# Side-chain replacements in a minibinder against lumazine synthase

The binder covered a surface of gammaproteobacterial 6,7-dimethyl-8-ribityllumazine synthase where a β-strand lies beside a helix. Hydrophobic side chains from both elements formed a patch, with charged residues around it.

Target sequence: MQYSKPAEDLKPVKSFPVAIITSQFNSDITAALKEGAVDQLRKRGIEDKDILLFDVPGAIEIPLVAQRIASKKMAKAIITLGSVIRGDTSHYDLVCDVVSDGCMRVCLDHSIPVLFGVLTTENNEQAWDRLGGKYGHKGREVADCAVAMHELLTNLG

Starting binder, 65 residues: QEEEQRRFNYTKEPVGEDLVVDVKQKEGESLAEFVDTAEEVYERLKADEGDLYRHIIINLIGLNR

The binder's third strand paired with the target strand at Leu53 and Asp55, while its second helix lay across target Leu52, Phe54, Leu64, Val65, Arg68 and Met74. All structures and binding effects described here were predicted by a model, and experiments might show otherwise. Each mutant was made from, and compared with, the best design up to that point, called the parent sequence.

## 1. Y42F

Tyr42, on the binder's second helix, rested against target Leu52, Phe54 and Met74, and Y42F removed its hydroxyl group. Predicted affinity fell, and the replacement was dropped. The mutant could not be placed reliably on the target. The hydroxyl may matter, although the tyrosine's packing contacts did not reveal why.

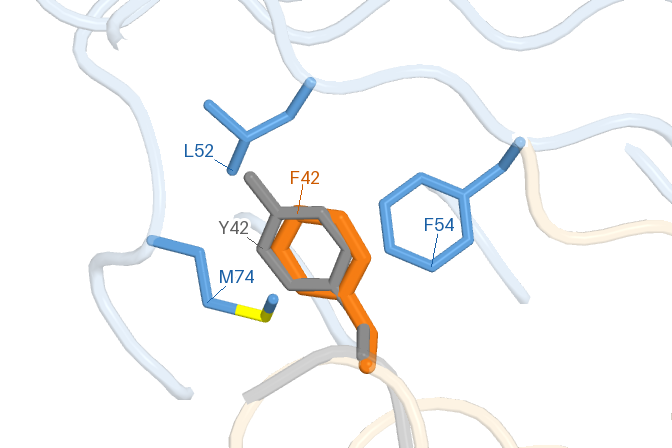
Y42F beside target Leu52, Phe54 and Met74, with the old side chain in gray, the new one in orange and target residues in blue. The close-ups each come from a single predicted structure, whose polar contacts are dashed; only those that persist from model to model count as bonds in the text.

## 2. L60P

L60P put proline into the binder's third strand, where Leu60 made a backbone hydrogen bond with target Asp55. The mutant ranked lower and was set aside. Its binding mode was uncertain, but proline lacks an amide hydrogen and restricts the backbone, so it probably disturbed the strand pairing.

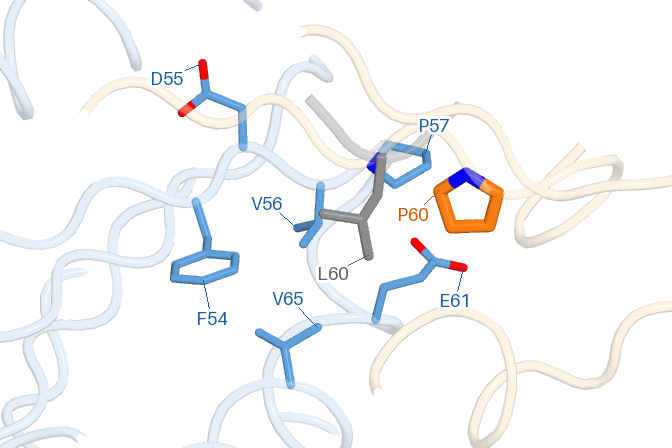
L60P, with the mutant laid onto the parent's pose, near target Phe54, Asp55, Val56, Pro57, Glu61 and Val65.

## 3. L31W

Binder Leu31, a second-helix residue in contact with target Leu64, was enlarged by L31W. This mutant was predicted to bind far more tightly and became the parent sequence. Trp31 lay against target Pro57 and Glu61 instead of Leu64. The broad indole probably reached surface that leucine could not, and proline rings are good packing partners for aromatic groups.

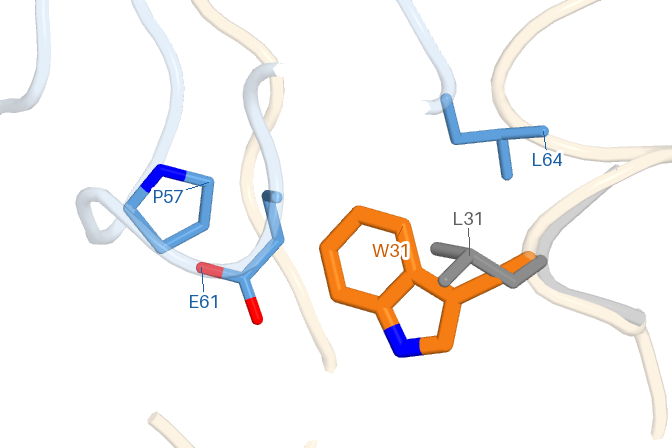
L31W with target Pro57, Glu61 and Leu64.

## 4. R54H

R54H altered the loop before the binder's third strand, where Arg54 touched target Asp48 and lay close to the like charge of target Arg42. The calculation disfavored the replacement, and it was not kept. His54 only grazed target Arg42, Asp48 and Lys49. Losing reach and positive charge near Asp48 may have cost more than any relief from repulsion repaid.

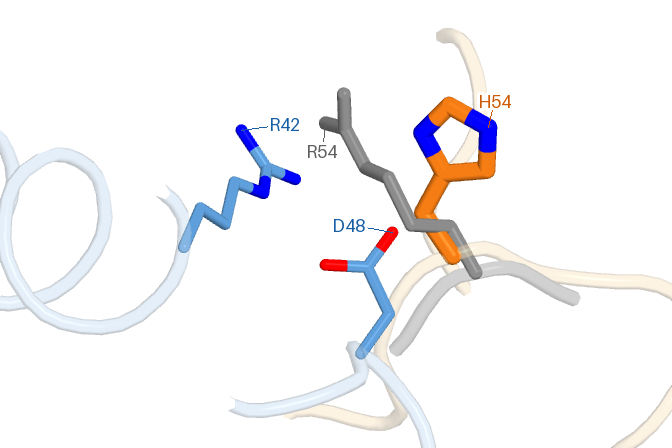
R54H near target Arg42 and Asp48.

## 5. R54P

The same binder arginine, lying against target Asp48, was exchanged in R54P. Predicted affinity fell sharply, so Arg54 stayed. No dependable model of the complex emerged. Proline offers neither length nor charge, and its ring may also have forced the loop into an unsuitable shape.

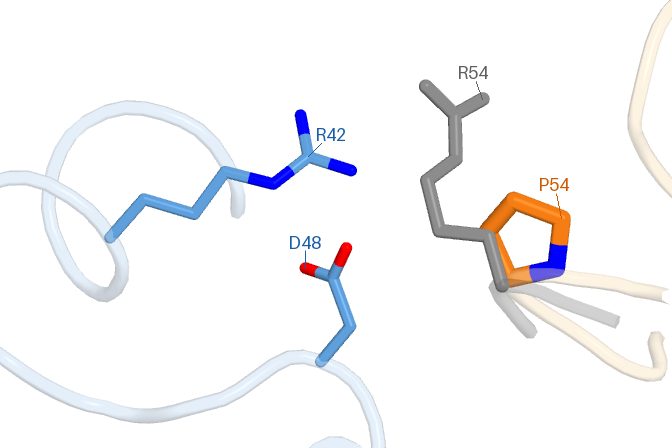
R54P with target Arg42 and Asp48.

## 6. D36Q, K46D and R65F

This mutant combined D36Q, K46D and R65F. In the parent sequence, Asp36 formed salt bridges with target Arg68 and Lys72, Lys46 hydrogen-bonded to the backbone of target Lys49, and the terminal Arg65 touched target Pro57. The mutant ranked far lower and was discarded, with its position on the target unresolved. Glutamine cannot form salt bridges and aspartate cannot replace lysine as a donor, but no single replacement could be blamed.

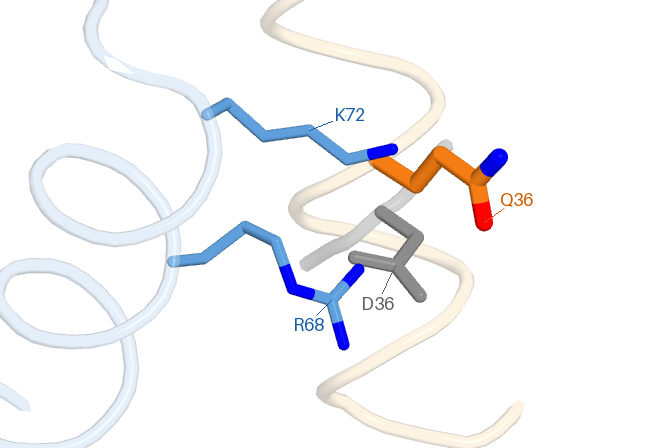
D36Q beside target Arg68 and Lys72.

## 7. Y53F, I57E and I58M

Y53F changed a binder loop residue without lasting target contact, while I57E and I58M changed the third strand. Ile57 had touched target Leu53, and Ile58 had packed against target Phe54 while pairing with the backbone of Leu53 and Asp55. The combination was predicted to diminish binding and was dropped.

Phe53 remained off the interface, and Met58 preserved the old contacts. Glu57 still touched target Leu53 and gained a salt bridge with Lys34, but it also pressed against the negative Asp55. That repulsion, or the loss of strand-favoring isoleucines, may have outweighed the gain.

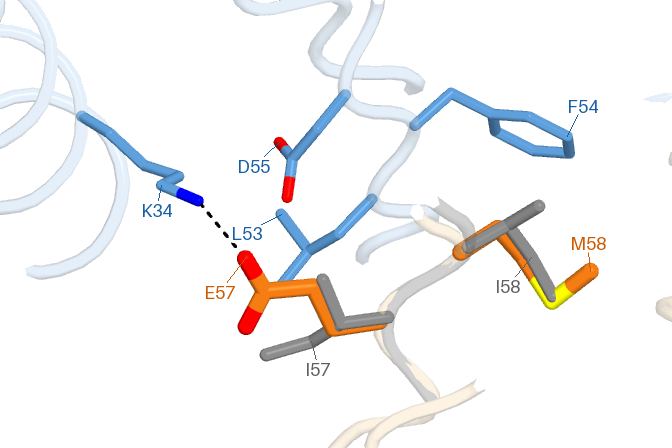
I58M and I57E with target Lys34, Leu53, Phe54 and Asp55.

## 8. L60D

L60D placed a carboxylate at binder Leu60, the backbone partner of target Asp55. The mutant was predicted to bind much more weakly and was rejected. It had no well-defined bound arrangement. Aspartate is a poor strand former, and its charge was probably unwelcome near target Asp55 and the hydrophobic Phe54 and Val65.

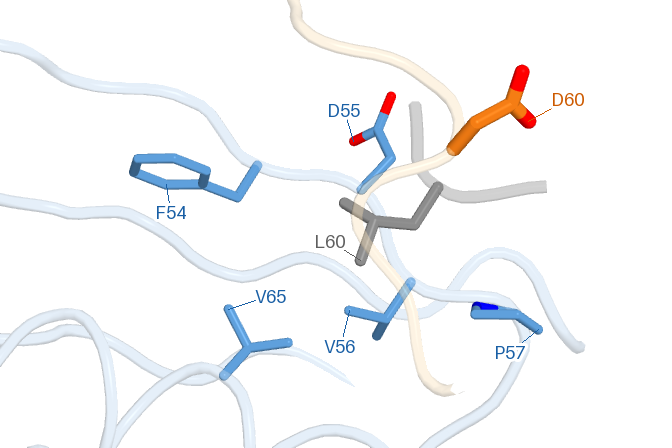
L60D among target Phe54, Asp55, Val56, Pro57 and Val65.

## 9. H55I

His55, on the binder's third strand, contacted target Asp48 and Leu53 before the replacement H55I. The calculation strongly disfavored this mutant, and histidine was retained. The complex was too uncertain for contacts to be assigned. Because isoleucine generally suits strands, the likelier problem was the loss of a flat ring with hydrogen-bonding ability.

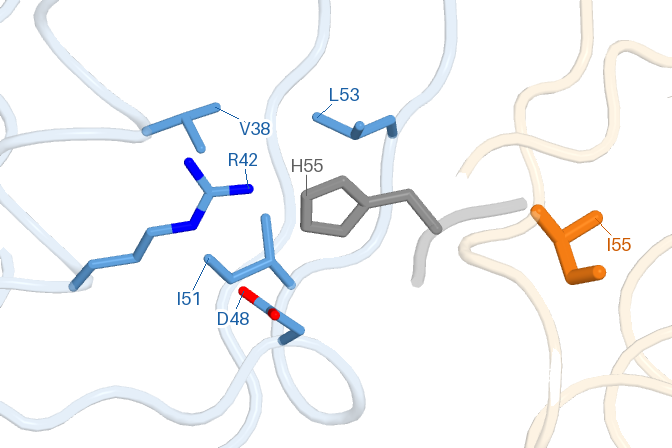
H55I, with the mutant superposed on the parent's pose, near target Val38, Arg42, Asp48, Ile51 and Leu53.

## 10. R54K

R54K conserved the charge of binder Arg54, next to target Asp48 and Arg42. Predicted affinity was essentially unchanged, and the parent sequence stood. Lys54 reproduced both the contact with Asp48 and the closeness to Arg42. Taken with histidine and proline, this suggested that the position suited a long, flexible, positive side chain despite the nearby like charge.

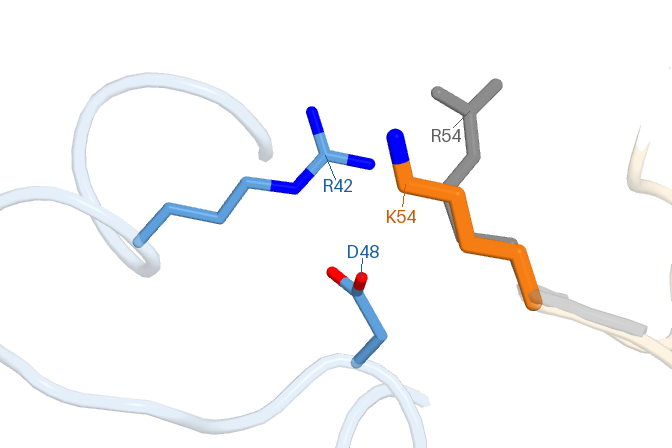
R54K beside target Arg42 and Asp48.

## 11. D36Q, E43D and R65Y

D36Q neutralized the binder's partner for target Arg68 and Lys72, E43D shortened a helix residue touching target Met74, and R65Y replaced the arginine lying on target Pro57. Predicted affinity fell steeply, and none was carried forward. The model gave no trustworthy placement. Both mutants containing D36Q had fared badly, which cast suspicion on it without isolating its effect.

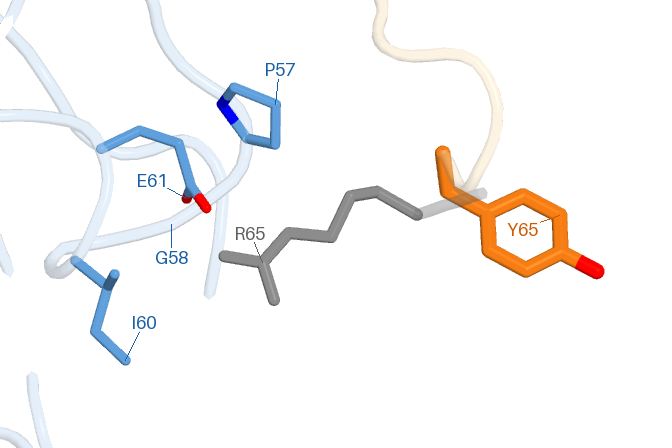
R65Y with target Pro57, Gly58, Ile60 and Glu61.

## 12. E39L

Glu39, on the binder's second helix, lay against target Phe54, Arg68, Ile69 and Met74 and formed a salt bridge with Lys72. E39L removed its charge. The replacement was predicted to boost binding greatly, and it joined Trp31 in the parent sequence.

Leu39 packed against all the same residues, including Lys72. That lysine now formed a salt bridge with binder Glu43 and gave up the one with binder Asp36. The largely nonpolar site probably suited leucine because burying a carboxylate strips away bound water, a cost that a salt bridge does not always repay.

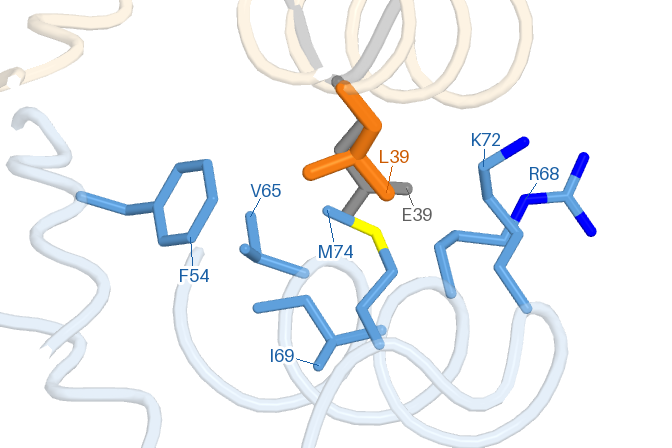
E39L among target Phe54, Val65, Arg68, Ile69, Lys72 and Met74.

## 13. Y42V, I58V and L60F

Y42V shrank the binder side chain covering target Leu52, Phe54 and Met74, I58V trimmed another on Phe54, and L60F enlarged the residue paired with target Asp55. The mutant ranked lower and was not adopted.

Val42 no longer reached target Leu52, whereas Val58 kept its contacts and Phe60 added packing with target Phe54, Val56 and Val65. The strand pairing held and extended to binder Ile56, and binder Glu43 and Lys46 picked up target Met74 and Leu52, respectively. Losing the tyrosine may have outweighed these additions, although the three effects could not be separated.

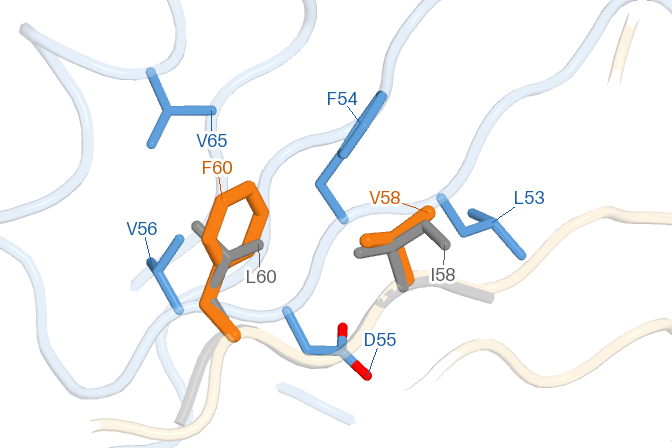
L60F and I58V with target Leu53, Phe54, Asp55, Val56 and Val65.

## 14. K24F, T37K and R65Q

K24F in the binder's second strand and T37K in its second helix changed residues with no persistent target contact, while R65Q changed one that by now only brushed target Pro57. The mutant ranked about level with the parent sequence, which was kept. Gln65 settled against Pro57, but Phe24 and Lys37 stayed out of the interface, which probably explained why so little changed.

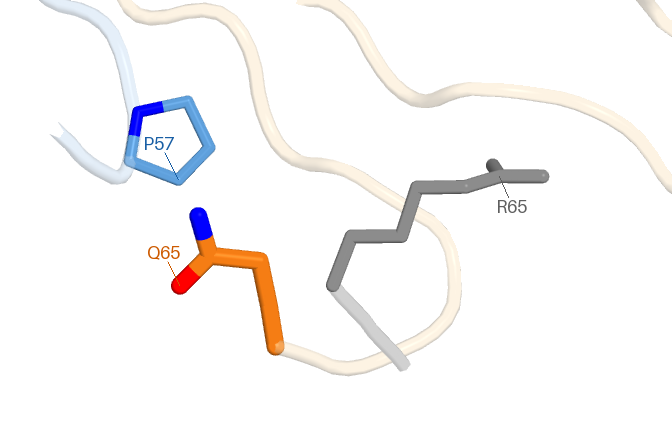
R65Q near target Pro57, with the old binder laid onto the new pose.

## 15. A32G

A32G removed the methyl group of binder Ala32, a helix residue in slight contact with target Leu64 and Arg68. The calculation had no clear preference, so alanine stayed. Gly32 made the same marginal contacts, suggesting that the methyl group contributed little.

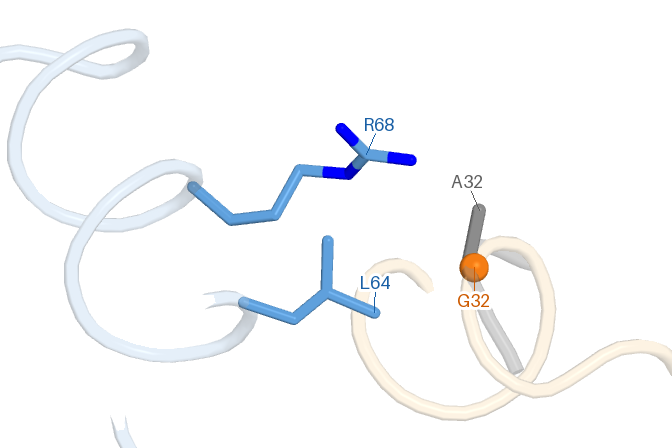
A32G beside target Leu64 and Arg68.

## 16. D36Y

Binder Asp36 still formed a salt bridge with target Arg68 when D36Y was tested alone. The mutant was predicted to bind far more weakly and was discarded. Tyr36 found no stable partner on the target. The likely cause was loss of the charge pair, a reading consistent with both mutants that carried D36Q.

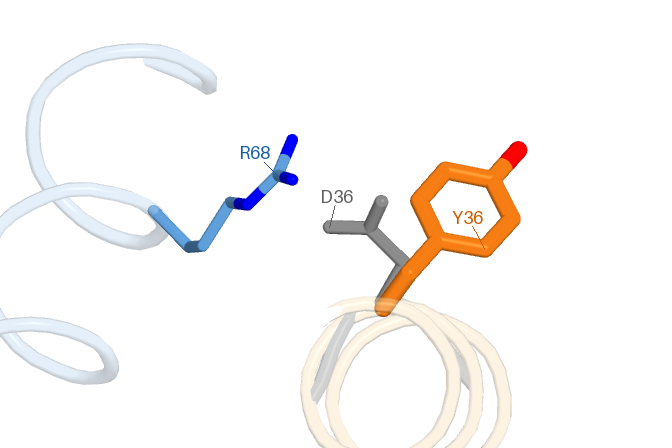
D36Y with target Arg68.

## 17. H55Y, N59R and R65Q

H55Y, N59R and R65Q were made together. Binder His55 had rested on target Asp48 and Leu53, while Asn59 and Arg65 had only skimmed target Asp55 and Pro57, respectively. Predicted affinity rose, and all three replacements entered the parent sequence.

Tyr55 kept the histidine's partners, reached target Val38 and Ile51, and hydrogen-bonded to Asp48. Binder Arg59 packed against target Asp55, Gln65 against Pro57, and Glu43 against Met74. The longer ring and its hydroxyl offered a plausible explanation, but the gain could be credited only to the group.

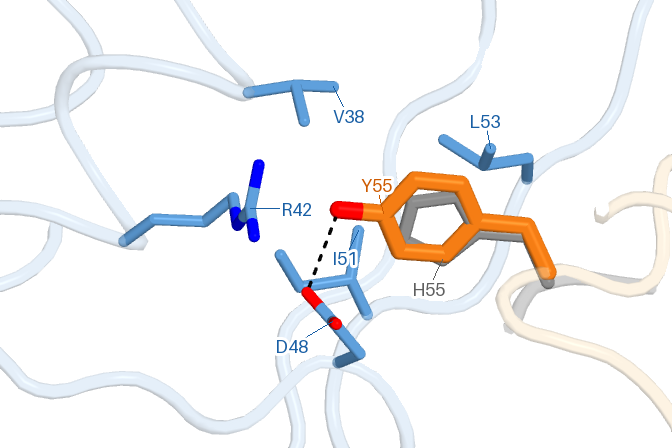
H55Y among target Val38, Arg42, Asp48, Ile51 and Leu53.

## 18. R59K

R59K exchanged one basic side chain for another where the binder's third strand met target Asp55. Predicted affinity hardly moved, and Arg59 was retained. Lys59 lay against the same aspartate, although binder Glu43 lost its contact with target Met74. The guanidinium group therefore seemed dispensable.

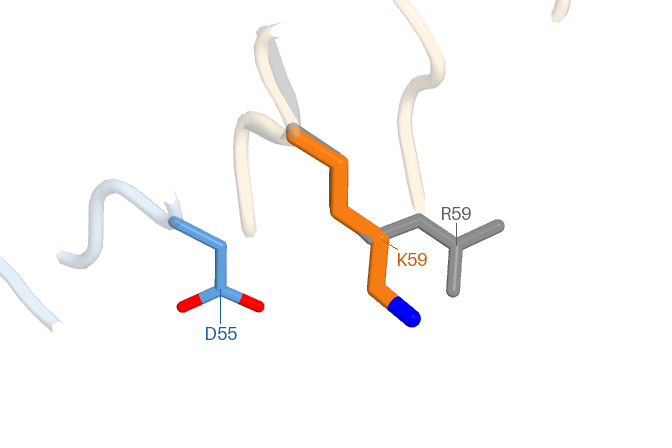
R59K beside target Asp55.

## 19. P14I, Y55H and I57N

P14I changed a residue in the binder's first strand with no sustained target contact. Y55H reverted the tyrosine touching target Val38, Asp48, Ile51 and Leu53, and I57N replaced the isoleucine on target Leu53. The mutant was predicted to bind about as tightly as the parent sequence, which remained in place.

Ile14 stayed clear of the target. His55 lost target Val38 and the hydrogen bond to Asp48, while Asn57 kept Leu53 and hydrogen-bonded to target Lys34 and Asp55. A gain at position 57 may have offset a loss at 55, or both effects may have been small.

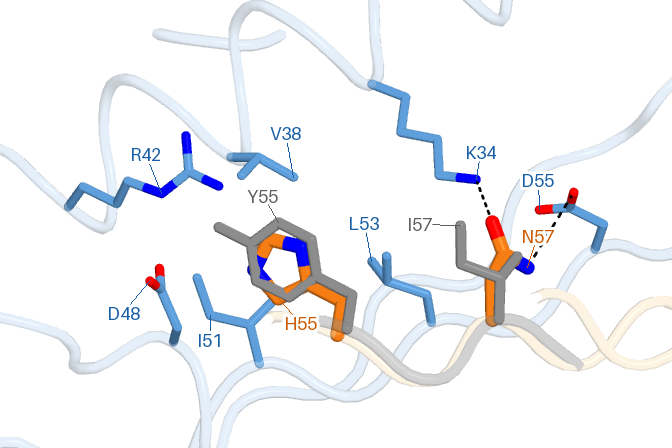
Y55H and I57N with target Lys34, Val38, Arg42, Asp48, Ile51, Leu53 and Asp55.

## The final design

The best design overall was mutant 17, which carried L31W, E39L, H55Y, N59R and R65Q. It ranked far higher than the starting binder, and its interface was predicted with confidence.

Final sequence: QEEEQRRFNYTKEPVGEDLVVDVKQKEGESWAEFVDTALEVYERLKADEGDLYRYIIIRLIGLNQ

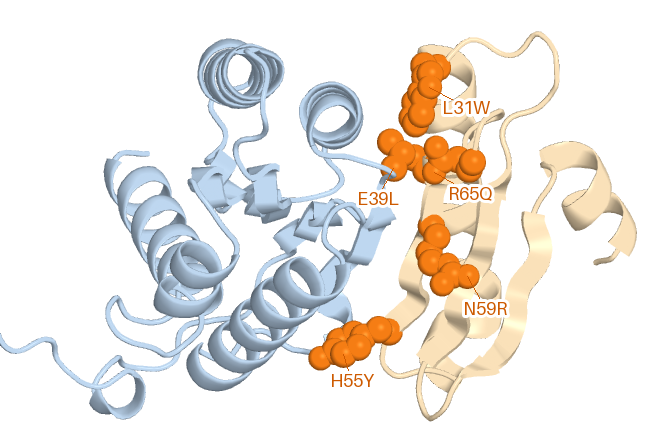
The whole final complex, with the target in pale blue, the binder in pale orange and side chains that differ from the start as orange spheres.

## What the target wants from a binder

Along the binder's second helix, the predictions favored hydrophobic packing flanked by acidic residues. The largest gains came from tryptophan at position 31, against target Pro57 and Glu61, and leucine at 39, among target Phe54, Ile69 and Met74. Tyrosine was preferred at 42 and aspartate at 36, opposite target Arg68, while binder Glu43 supplied a partner for target Lys72.

Along the third strand, the favored designs kept the backbone of positions 58 and 60 paired with target Leu53 and Asp55, with hydrophobic side chains at both binder positions. Position 55 suited a polar aromatic ring, either tyrosine or histidine. Arginine and lysine served about equally at loop position 54, beside target Asp48, and at 59, beside target Asp55.

The predictions argued against proline at binder positions 54 and 60, histidine at 54, isoleucine at 55 and aspartate at 60. They also disfavored giving up the hydroxyl of binder Tyr42 or the negative charge of binder Asp36.